# Substitutions in a Nanobody Against TreQ

Target, TreQ: MKLINRDNEIVISIATLESVKQALIWEYIDHLDNNILDSKIYDQEAVVVTSDTLQSIKFADTMEDLEEYVNDIGWKLI

Starting binder, a nanobody numbered sequentially: DVQLQASGGGSVQAGGSLRLSCVASQNISDFFNVGWYRQVPGSQRERVALIWDDIPMYAGSVEGRFTISRDNAKNSIYLQMNNLKPEDSAVYYCRARGYRIYWGQGTQVTVSS

In silico complex, binder last:
């Protein structure tokens, strides 16, 4: 099972639950930064929503639980 | 208002090591994440390493060579840089993300072959 980014580049050649979590957390932290820089420096709602998403990724129990988050950023597990 | 002060930069030969330090003016445990970025002139700042929820994470280009850590009692974050390469030469910035982004002043790292 491989993790593929939106540019069709291999992010992880042999994906495990923990390796996919780390890649998603790394990428989703970027979304927090982009939301605040693009909209408002004090947009607490965007920060809270992204933080809730990061916690959901951290506590996922199966690769299936992570698939929604992978697909939501245009990535694929194949 | 949060202030971050980075230090520990310098010149080393390839294969050498440096340890960067960043001291915050308030509790670093109050931030959602803390980390180190670097910038080469003419390029965008790139993420090097960060700690989120006690999990250290790294850019692929530095994984295995760099170690980020923090000491909450000293309000400090560190970057231990081992096996340095010329492509690691950059200005390094510490960063703390709360509801706002706070940047330290840069510290120059120069790695000669």
């Amino acid at each position: 099972m491989k993790l593929i980014n939106r540019d069709n580049e291999i992010v992880i050649s042999i994906a495990t639950l923990e390796s996919v979590k780390q890649a998603l957390i790394w990428e989703y932290i970027d979304h927090l930064d982009n939301n605040i820089l693009d909209s408002k420096i004090y947009d607490q709602e965007a920060v809270v929503v992204t933080s809730d998403t990061l916690q959901s990724i951290k506590f996922a129990d199966t690769m299936e639980d992570l698939e929604e988050y992978v697909n939501d950023i245009g990535w694929k597990l194949i | 208002d949060v202030q971050l002060q980075a230090s520990g930069g310098g010149s080393v030969q390839a294969g050498g090591s440096l340890r960067l330090s960043c001291v915050a003016s308030q509790n670093i445990s109050d931030f959602f994440n803390v980390g180190w970025y670097r910038q080469v002139p003419g390029s965008q700042r790139e993420r090097v390493a960060l700690i989120w929820d006690d999990i250290p994470m790294y850019a692929g280009s530095v994984e295995g060579r760099f170690t980020i850590s923090r000491d909450n009692a000293k309000n400090s974050i560190y970057l231990q840089m081992n096996n340095l390469k010329p492509e690691d030469s950059a200005v390094y910035y510490c960063r703390a993300r709360g509801y706002r982004i706070y940047w330290g002043q840069g510290t120059q790292v120069t790695v000669s072959s």

Every structure here, and every statement about binding, comes from computation; nothing was measured at the bench.

## Y58V/R100N

The template, meaning the best design so far, is at this point the starting binder. Y58 in the binder's CDR2 only grazes W26 of the target, and R100 in CDR3 has no steady contact.

Y58V/R100N on the binder: predicted binding goes up against the template.

V58 still only grazes W26, while N100 comes near the target's D38 and S39. Nearby, the binder's R97 gains an H-bond to the backbone of D33, and Y99 trades Q44 for Y42. These changes are small, and the pair was tested together, so neither substitution can be credited alone. Both enter the template.

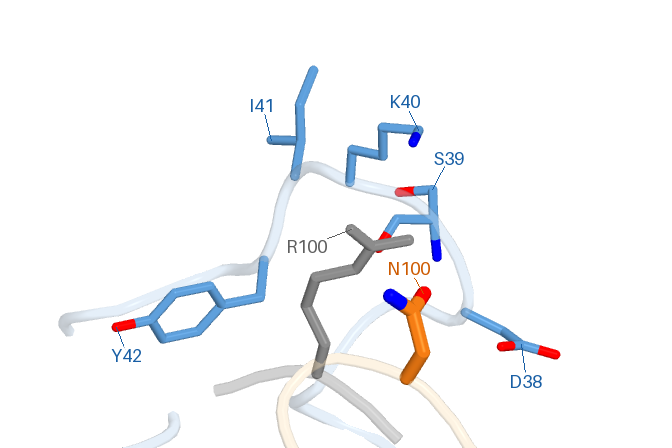
Close-up of R100N near D38, S39, K40, I41 and Y42 of the target, with the old side chain gray, the new one orange and the target's residues blue. Only one of the repeated predictions is pictured each time, with dashes for its possible hydrogen bonds; the text follows the consensus of the predictions, so the two can differ.

## N33Q

N33 sits in CDR1 of the binder and H-bonds to D33 of the target.

With N33Q, the predicted hold of the binder on the target loosens.

Q33 stays near I29 and D33 but makes no H-bond. The whole binder also shifts in the model: W52 no longer packs on Q55, and R97 loses its H-bond to the backbone of D33. Glutamine carries the same amide on a longer side chain, which apparently does not preserve the polar contact here. The template keeps N33.

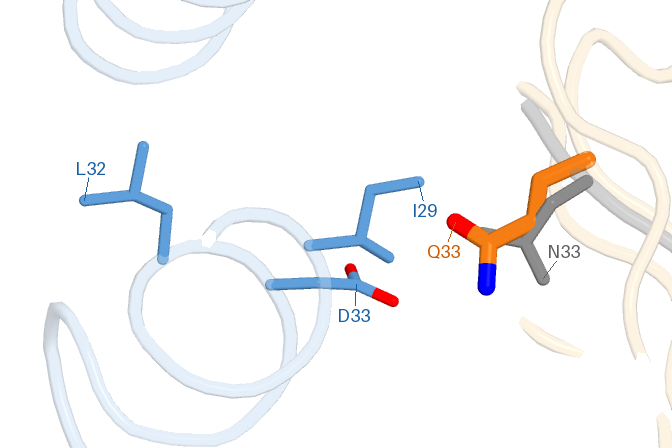
Close-up of N33Q near I29, L32 and D33 of the target.

## W52S/D53S/I101L

W52 in CDR2 covers I25, I29, L54, Q55 and K58 of the target. Its neighbor D53 H-bonds to Q55 and forms a salt bridge with K58. I101 in CDR3 has no steady contact.

According to the prediction, W52S/D53S/I101L makes the binder worse at holding the target.

S52 reaches only I29. S53 H-bonds to S51, and its backbone to Q55, but the salt bridge is gone. L101 remains without a steady contact. The likely reason is the combined loss of a large aromatic surface and a negative charge, though the design cannot separate the two. The template is unchanged.

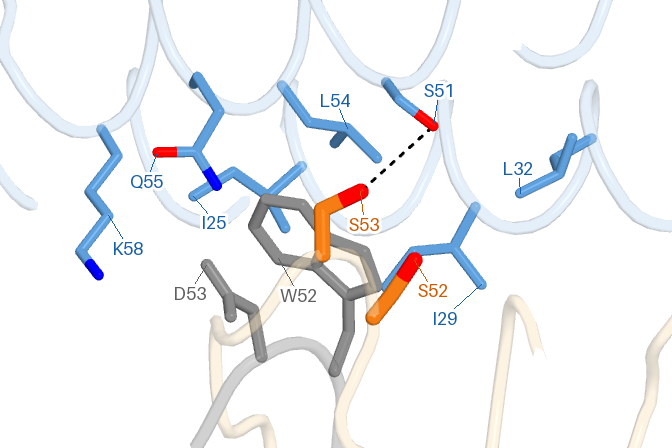
Close-up of W52S and D53S near I25, I29, L32, S51, L54, Q55 and K58 of the target.

## G98L

G98, in CDR3, comes near I36 of the target without packing firmly.

G98L on the binder: predicted binding is about flat against the template.

L98 finds no steady contact of its own. Elsewhere F32 gains packing on L32 and S51, and R47 on D30, while R97 loses its H-bond to the backbone of D33 and its packing there. Gains and losses may roughly cancel. The template keeps G98.

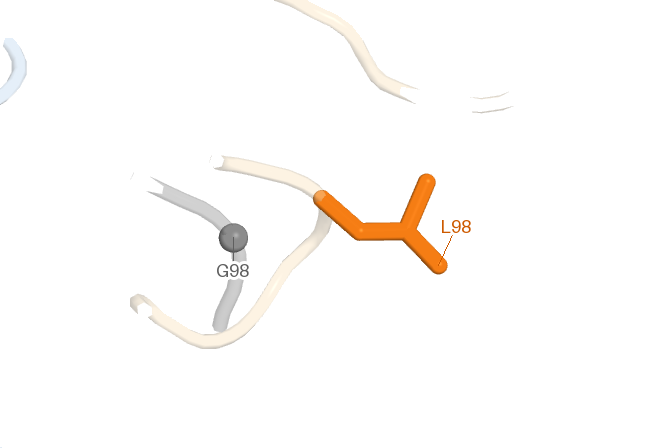
Close-up of G98L, with no target residue close enough to be drawn.

## N33Y

This design returns to N33 and its H-bond to the target's D33.

With N33Y, the predicted hold of the binder on the target tightens.

Y33 keeps an H-bond to D33 and adds packing on I29 and D33. The neighboring F32 now also packs on L32, T50 and S51. There are costs: R47 loses its salt bridge with D30, and R97 its H-bond to the backbone of D33. A plausible reading is that tyrosine suits this spot because it offers an aromatic ring and a polar group together. Y33 joins the template.

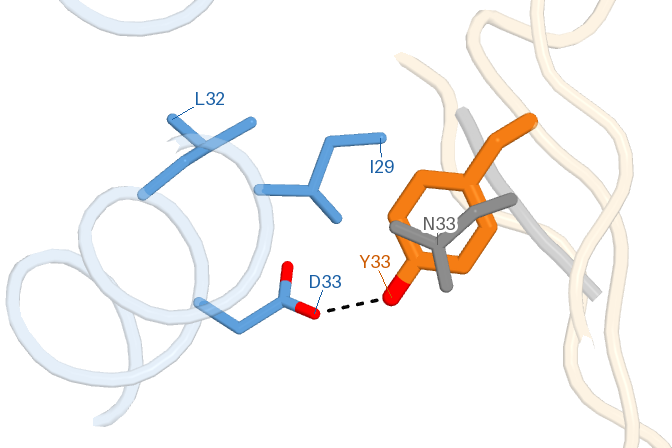
Close-up of N33Y near I29, L32 and D33 of the target.

## I55V/R97K/N100G

In the template, I55 of CDR2 packs on the target's K58. In CDR3, R97 packs on L32 and forms a salt bridge with D33, and N100 lies near K40 and D43.

According to the prediction, I55V/R97K/N100G makes the binder far worse at holding the target.

V55 still packs on K58, and G100 sits near Y42. K97 packs on I36, but its salt bridge with D33 is absent. Lysine is also positive, so charge alone does not seem to be enough at 97. With three substitutions at once, that loss is a suspect rather than a proven cause. The template stands.

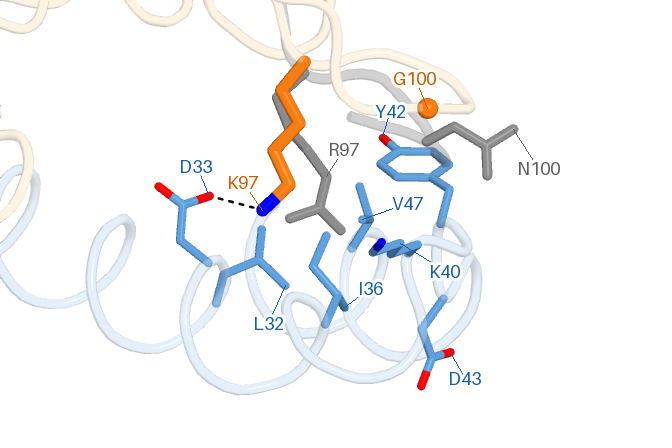
Close-up of R97K and N100G near L32, D33, I36, K40, Y42, D43 and V47 of the target.

## Y33S/V58Y

Y33 packs on I29 and D33 of the target and H-bonds to D33. V58 only grazes W26.

Y33S/V58Y on the binder: predicted binding falls far below the template.

S33 has no steady contact, and Y58 touches W26 as lightly as valine did. F32 loses T50 and S51, and A59 no longer packs on W26. Serine is probably too small to replace tyrosine's contacts, although V58Y came along with it. The template keeps Y33 and V58.

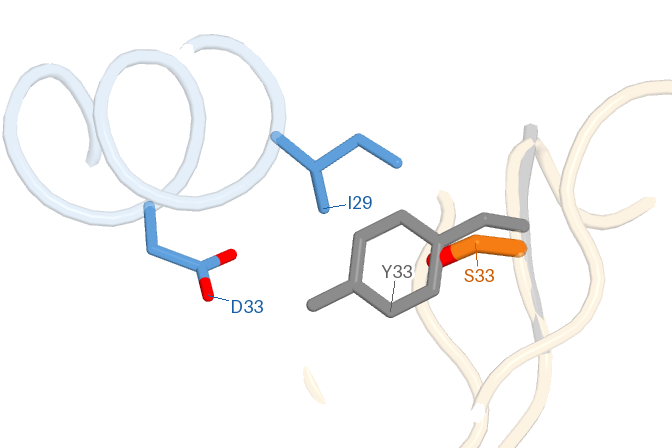
Close-up of Y33S near I29 and D33 of the target.

## W52L/G98M

W52 again spans I25, I29, L54, Q55 and K58 of the target; G98 now lies near V47.

With W52L/G98M, the predicted hold of the binder on the target loosens greatly.

L52 packs on I25 alone, and M98 is no closer to V47 than glycine was. F32 loses L32 and T50, and Y33 loses its packing on D33. Leucine is greasy but smaller than tryptophan and not aromatic, so it likely leaves much of this patch uncovered. The template is retained.

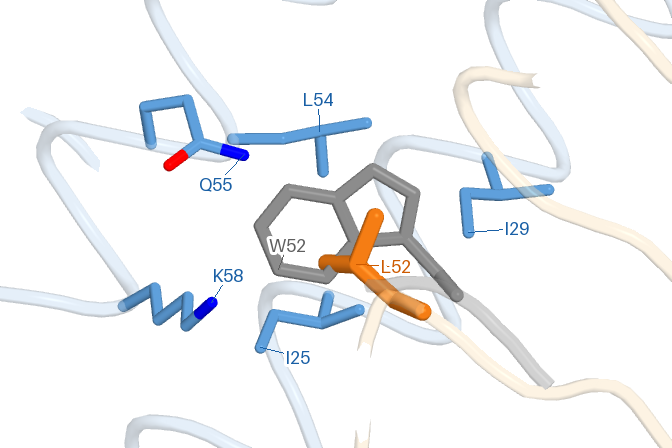
Close-up of W52L near I25, I29, L54, Q55 and K58 of the target.

## F32W/V58L/A59S

F32 in CDR1 packs on L32, V47, T50 and S51 of the target. In CDR2, V58 grazes W26 and A59 packs on it.

According to the prediction, F32W/V58L/A59S makes the binder far worse at holding the target.

W32 keeps only V47, while L58 and S59 contact W26 much as before. R97 loses L32, and Y99 loses Q44 and V47. The larger tryptophan may fit poorly where phenylalanine sat, but the three substitutions were not separated. The template keeps all three original residues.

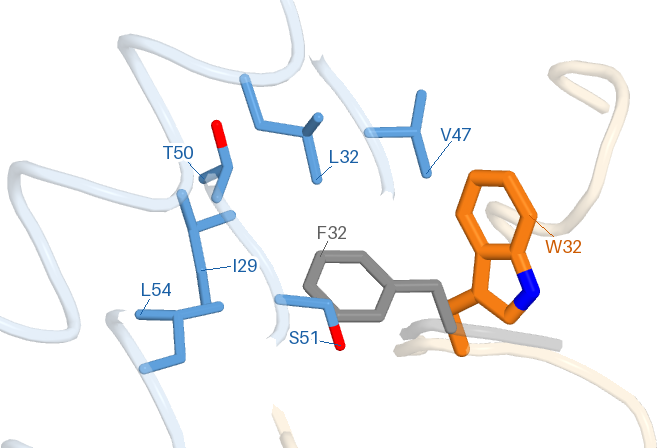
Close-up of F32W near I29, L32, V47, T50, S51 and L54 of the target.

## W52F

Here W52 is replaced alone, so its contacts with I25, I29, L54, Q55 and K58 of the target are tested directly.

W52F on the binder: predicted binding falls far below the template.

F52 holds I25, L54 and K58 but gives up I29 and Q55. F32 also loses L32 and T50, while Y33 gains L32 and Y99 gains Y42. Phenylalanine is aromatic too, so the smaller size of its ring is the likelier shortfall. W52 stays.

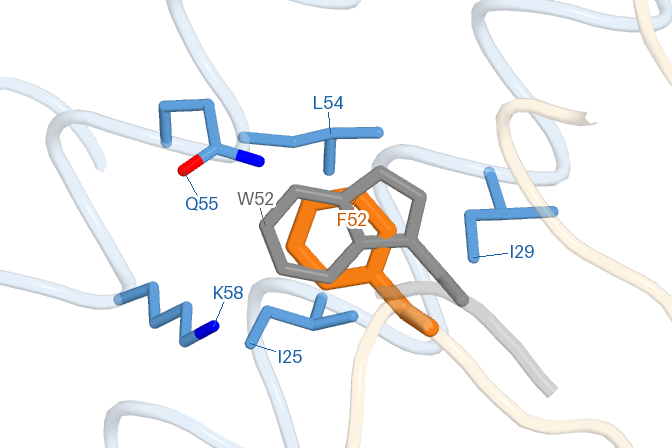
Close-up of W52F near I25, I29, L54, Q55 and K58 of the target.

## R97E

R97 of CDR3 packs on L32 of the target and pairs with D33 in a salt bridge.

With R97E, the predicted hold of the binder on the target loosens.

E97 places a negative charge close to the negative D33, and Y99 loses V47. The binder's R47 forms salt bridges with D30 and D33, which evidently does not make up the difference in the prediction. Repulsion between like charges is the natural inference. The template keeps R97.

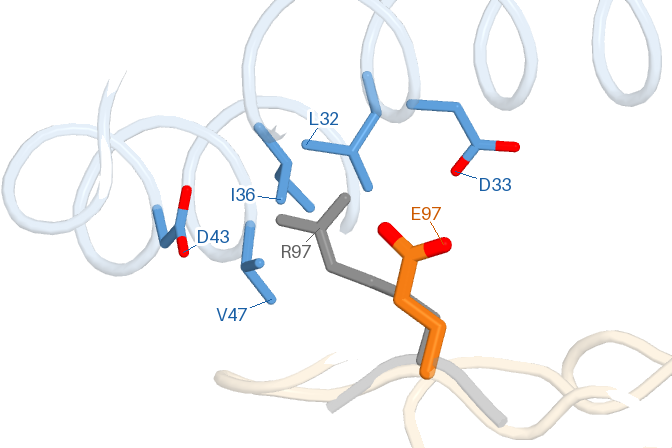
Close-up of R97E near L32, D33, I36, D43 and V47 of the target.

## Y33N/V58Y

Y33, with its packing on I29 and D33 of the target and its H-bond to D33, is changed along with V58, which grazes W26.

According to the prediction, Y33N/V58Y makes the binder worse at holding the target.

N33 retains the H-bond to D33 but not the packing, and F32 loses L32, T50 and S51. Y58 still only grazes W26. The H-bond alone seems not to replace the aromatic surface, though V58Y may also contribute. The template is unchanged.

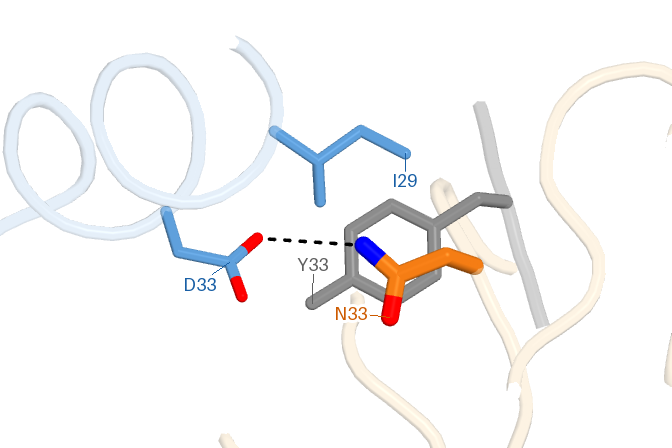
Close-up of Y33N near I29 and D33 of the target.

## D53E

D53 of CDR2 H-bonds to Q55 of the target and forms a salt bridge with K58.

D53E on the binder: predicted binding is about flat against the template.

E53 makes the same two contacts. Both side chains carry a negative charge, and the extra length appears to be tolerated. With no clear gain, D53 stays in the template.

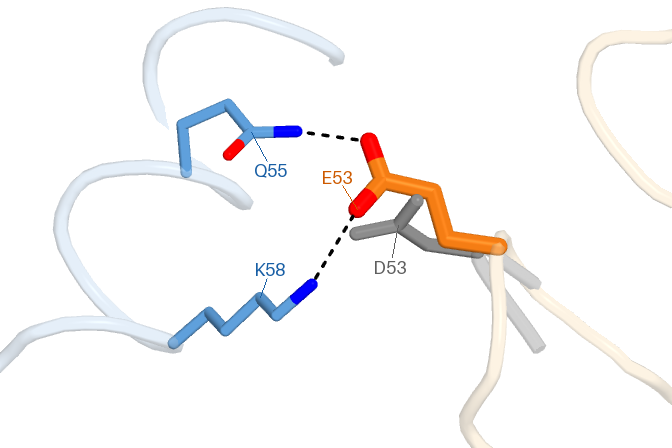
Close-up of D53E near Q55 and K58 of the target.

## F32H/R97S/I101Q

F32 packs on L32, V47, T50 and S51 of the target; R97 packs on L32 and pairs with D33; I101 lies near L37.

With F32H/R97S/I101Q, the predicted hold of the binder on the target loosens.

H32 turns to Y42, packing and H-bonding there, and abandons the earlier patch. S97 and Q101 only come near D33. R47 gains a salt bridge with D30, but Y99 loses Q44 and V47. Losing both a nonpolar ring and a positive charge probably hurts, in unknown shares. The template stands.

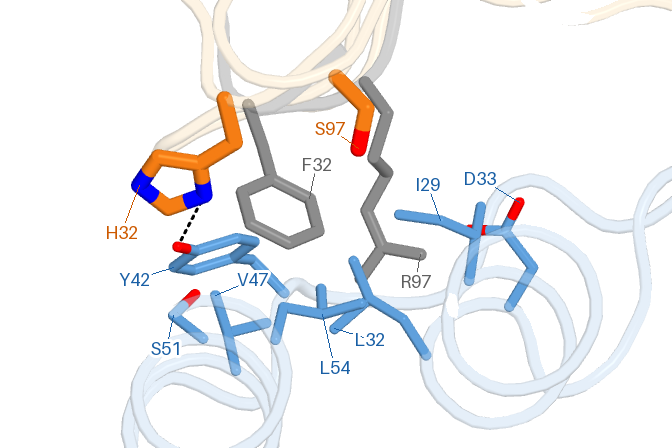
Close-up of F32H and R97S near I29, L32, D33, Y42, V47, S51 and L54 of the target.

## D54G/P56F/G98L

D54 and P56 of CDR2 have no steady contact with the target, and G98 of CDR3 only comes near V47.

According to the prediction, D54G/P56F/G98L makes the binder better at holding the target.

None of the three new residues gains a firm contact. The one recorded addition is an H-bond from the backbone of D53 to K58. That explains little, and the benefit cannot be assigned to any one substitution; G98L alone was about neutral in an earlier template. All three are carried forward.

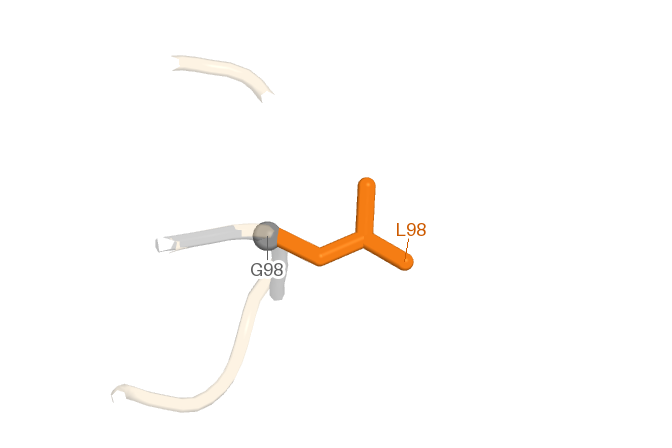
Close-up of G98L, with no target residue close enough to be drawn.

## Y33S

Y33S now appears by itself, removing the side chain that packs on I29 and D33 of the target and H-bonds to D33.

Y33S on the binder: predicted binding falls far below the template.

S33 makes no steady contact, and no other contact changes. This isolates the position: serine's small side chain likely cannot supply what tyrosine does. Y33 remains in the template.

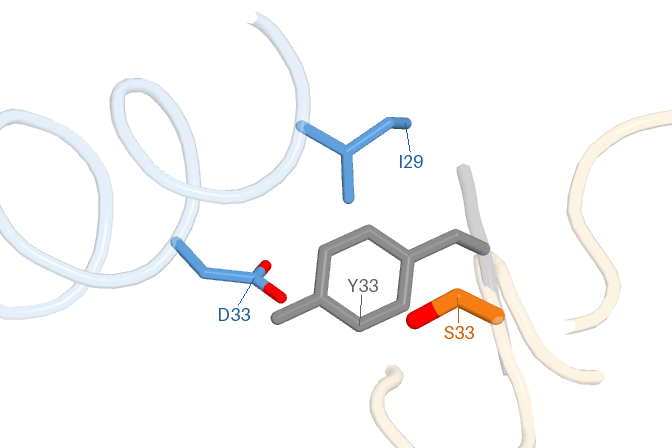
Close-up of Y33S near I29 and D33 of the target.

## A59D/Y99F

A59 of CDR2 packs on W26 of the target, and Y99 of CDR3 packs on Q44.

With A59D/Y99F, the predicted hold of the binder on the target is about unchanged.

D59 still packs on W26, and F99 packs on Q44 and V47. The hydroxyl of Y99 is perhaps dispensable, though a small effect of one substitution could mask the other. The template keeps A59 and Y99.

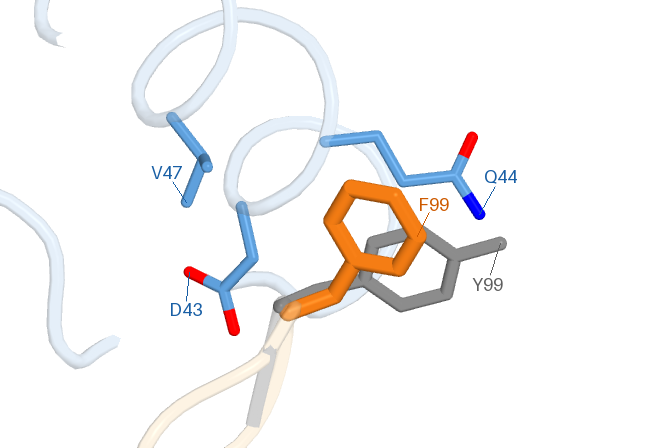
Close-up of Y99F near D43, Q44 and V47 of the target.

## The best design

The best design overall is the one that gained D54G/P56F/G98L, on top of Y58V/R100N and N33Y. It is predicted to bind far better than the starting binder.

Final binder: DVQLQASGGGSVQAGGSLRLSCVASQNISDFFYVGWYRQVPGSQRERVALIWDGIFMVAGSVEGRFTISRDNAKNSIYLQMNNLKPEDSAVYYCRARLYNIYWGQGTQVTVSS

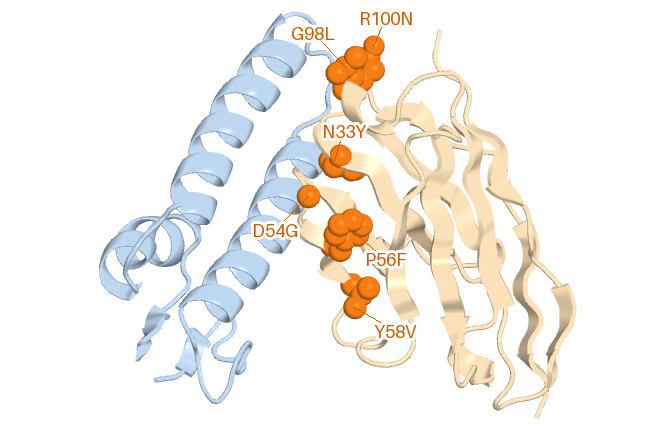
The whole final complex, with the target pale blue, the binder pale orange and the side chains that differ from the start shown as orange spheres.

## What TreQ wants from a binder

The predictions favor a broad aromatic at binder position 52, over the target's I25, I29, L54, Q55 and K58. Tryptophan is the best residue tried; phenylalanine alone costs a great deal, and the designs with leucine or serine also do worse.

Position 33 favors tyrosine, which combines packing on I29 and D33 with an H-bond to D33. Serine alone is far worse, and asparagine is the weaker choice.

Position 32 appears to want phenylalanine against L32, V47, T50 and S51. Tryptophan and histidine both appear in worse designs, but always with other changes.

Position 97 favors arginine, facing D33. A negative charge there is unfavorable; lysine and serine look poor too, though neither was tested alone.

Position 53 wants a negative charge near K58, and aspartate and glutamate serve about equally. Position 99 seems to accept either tyrosine or phenylalanine.

Positions 54, 56, 58, 98 and 100 make little or no direct contact, yet changes there accompany predicted gains that the contacts do not explain. They are worth varying, while shrinking W52 or Y33, or reversing the charge at R97, is best avoided.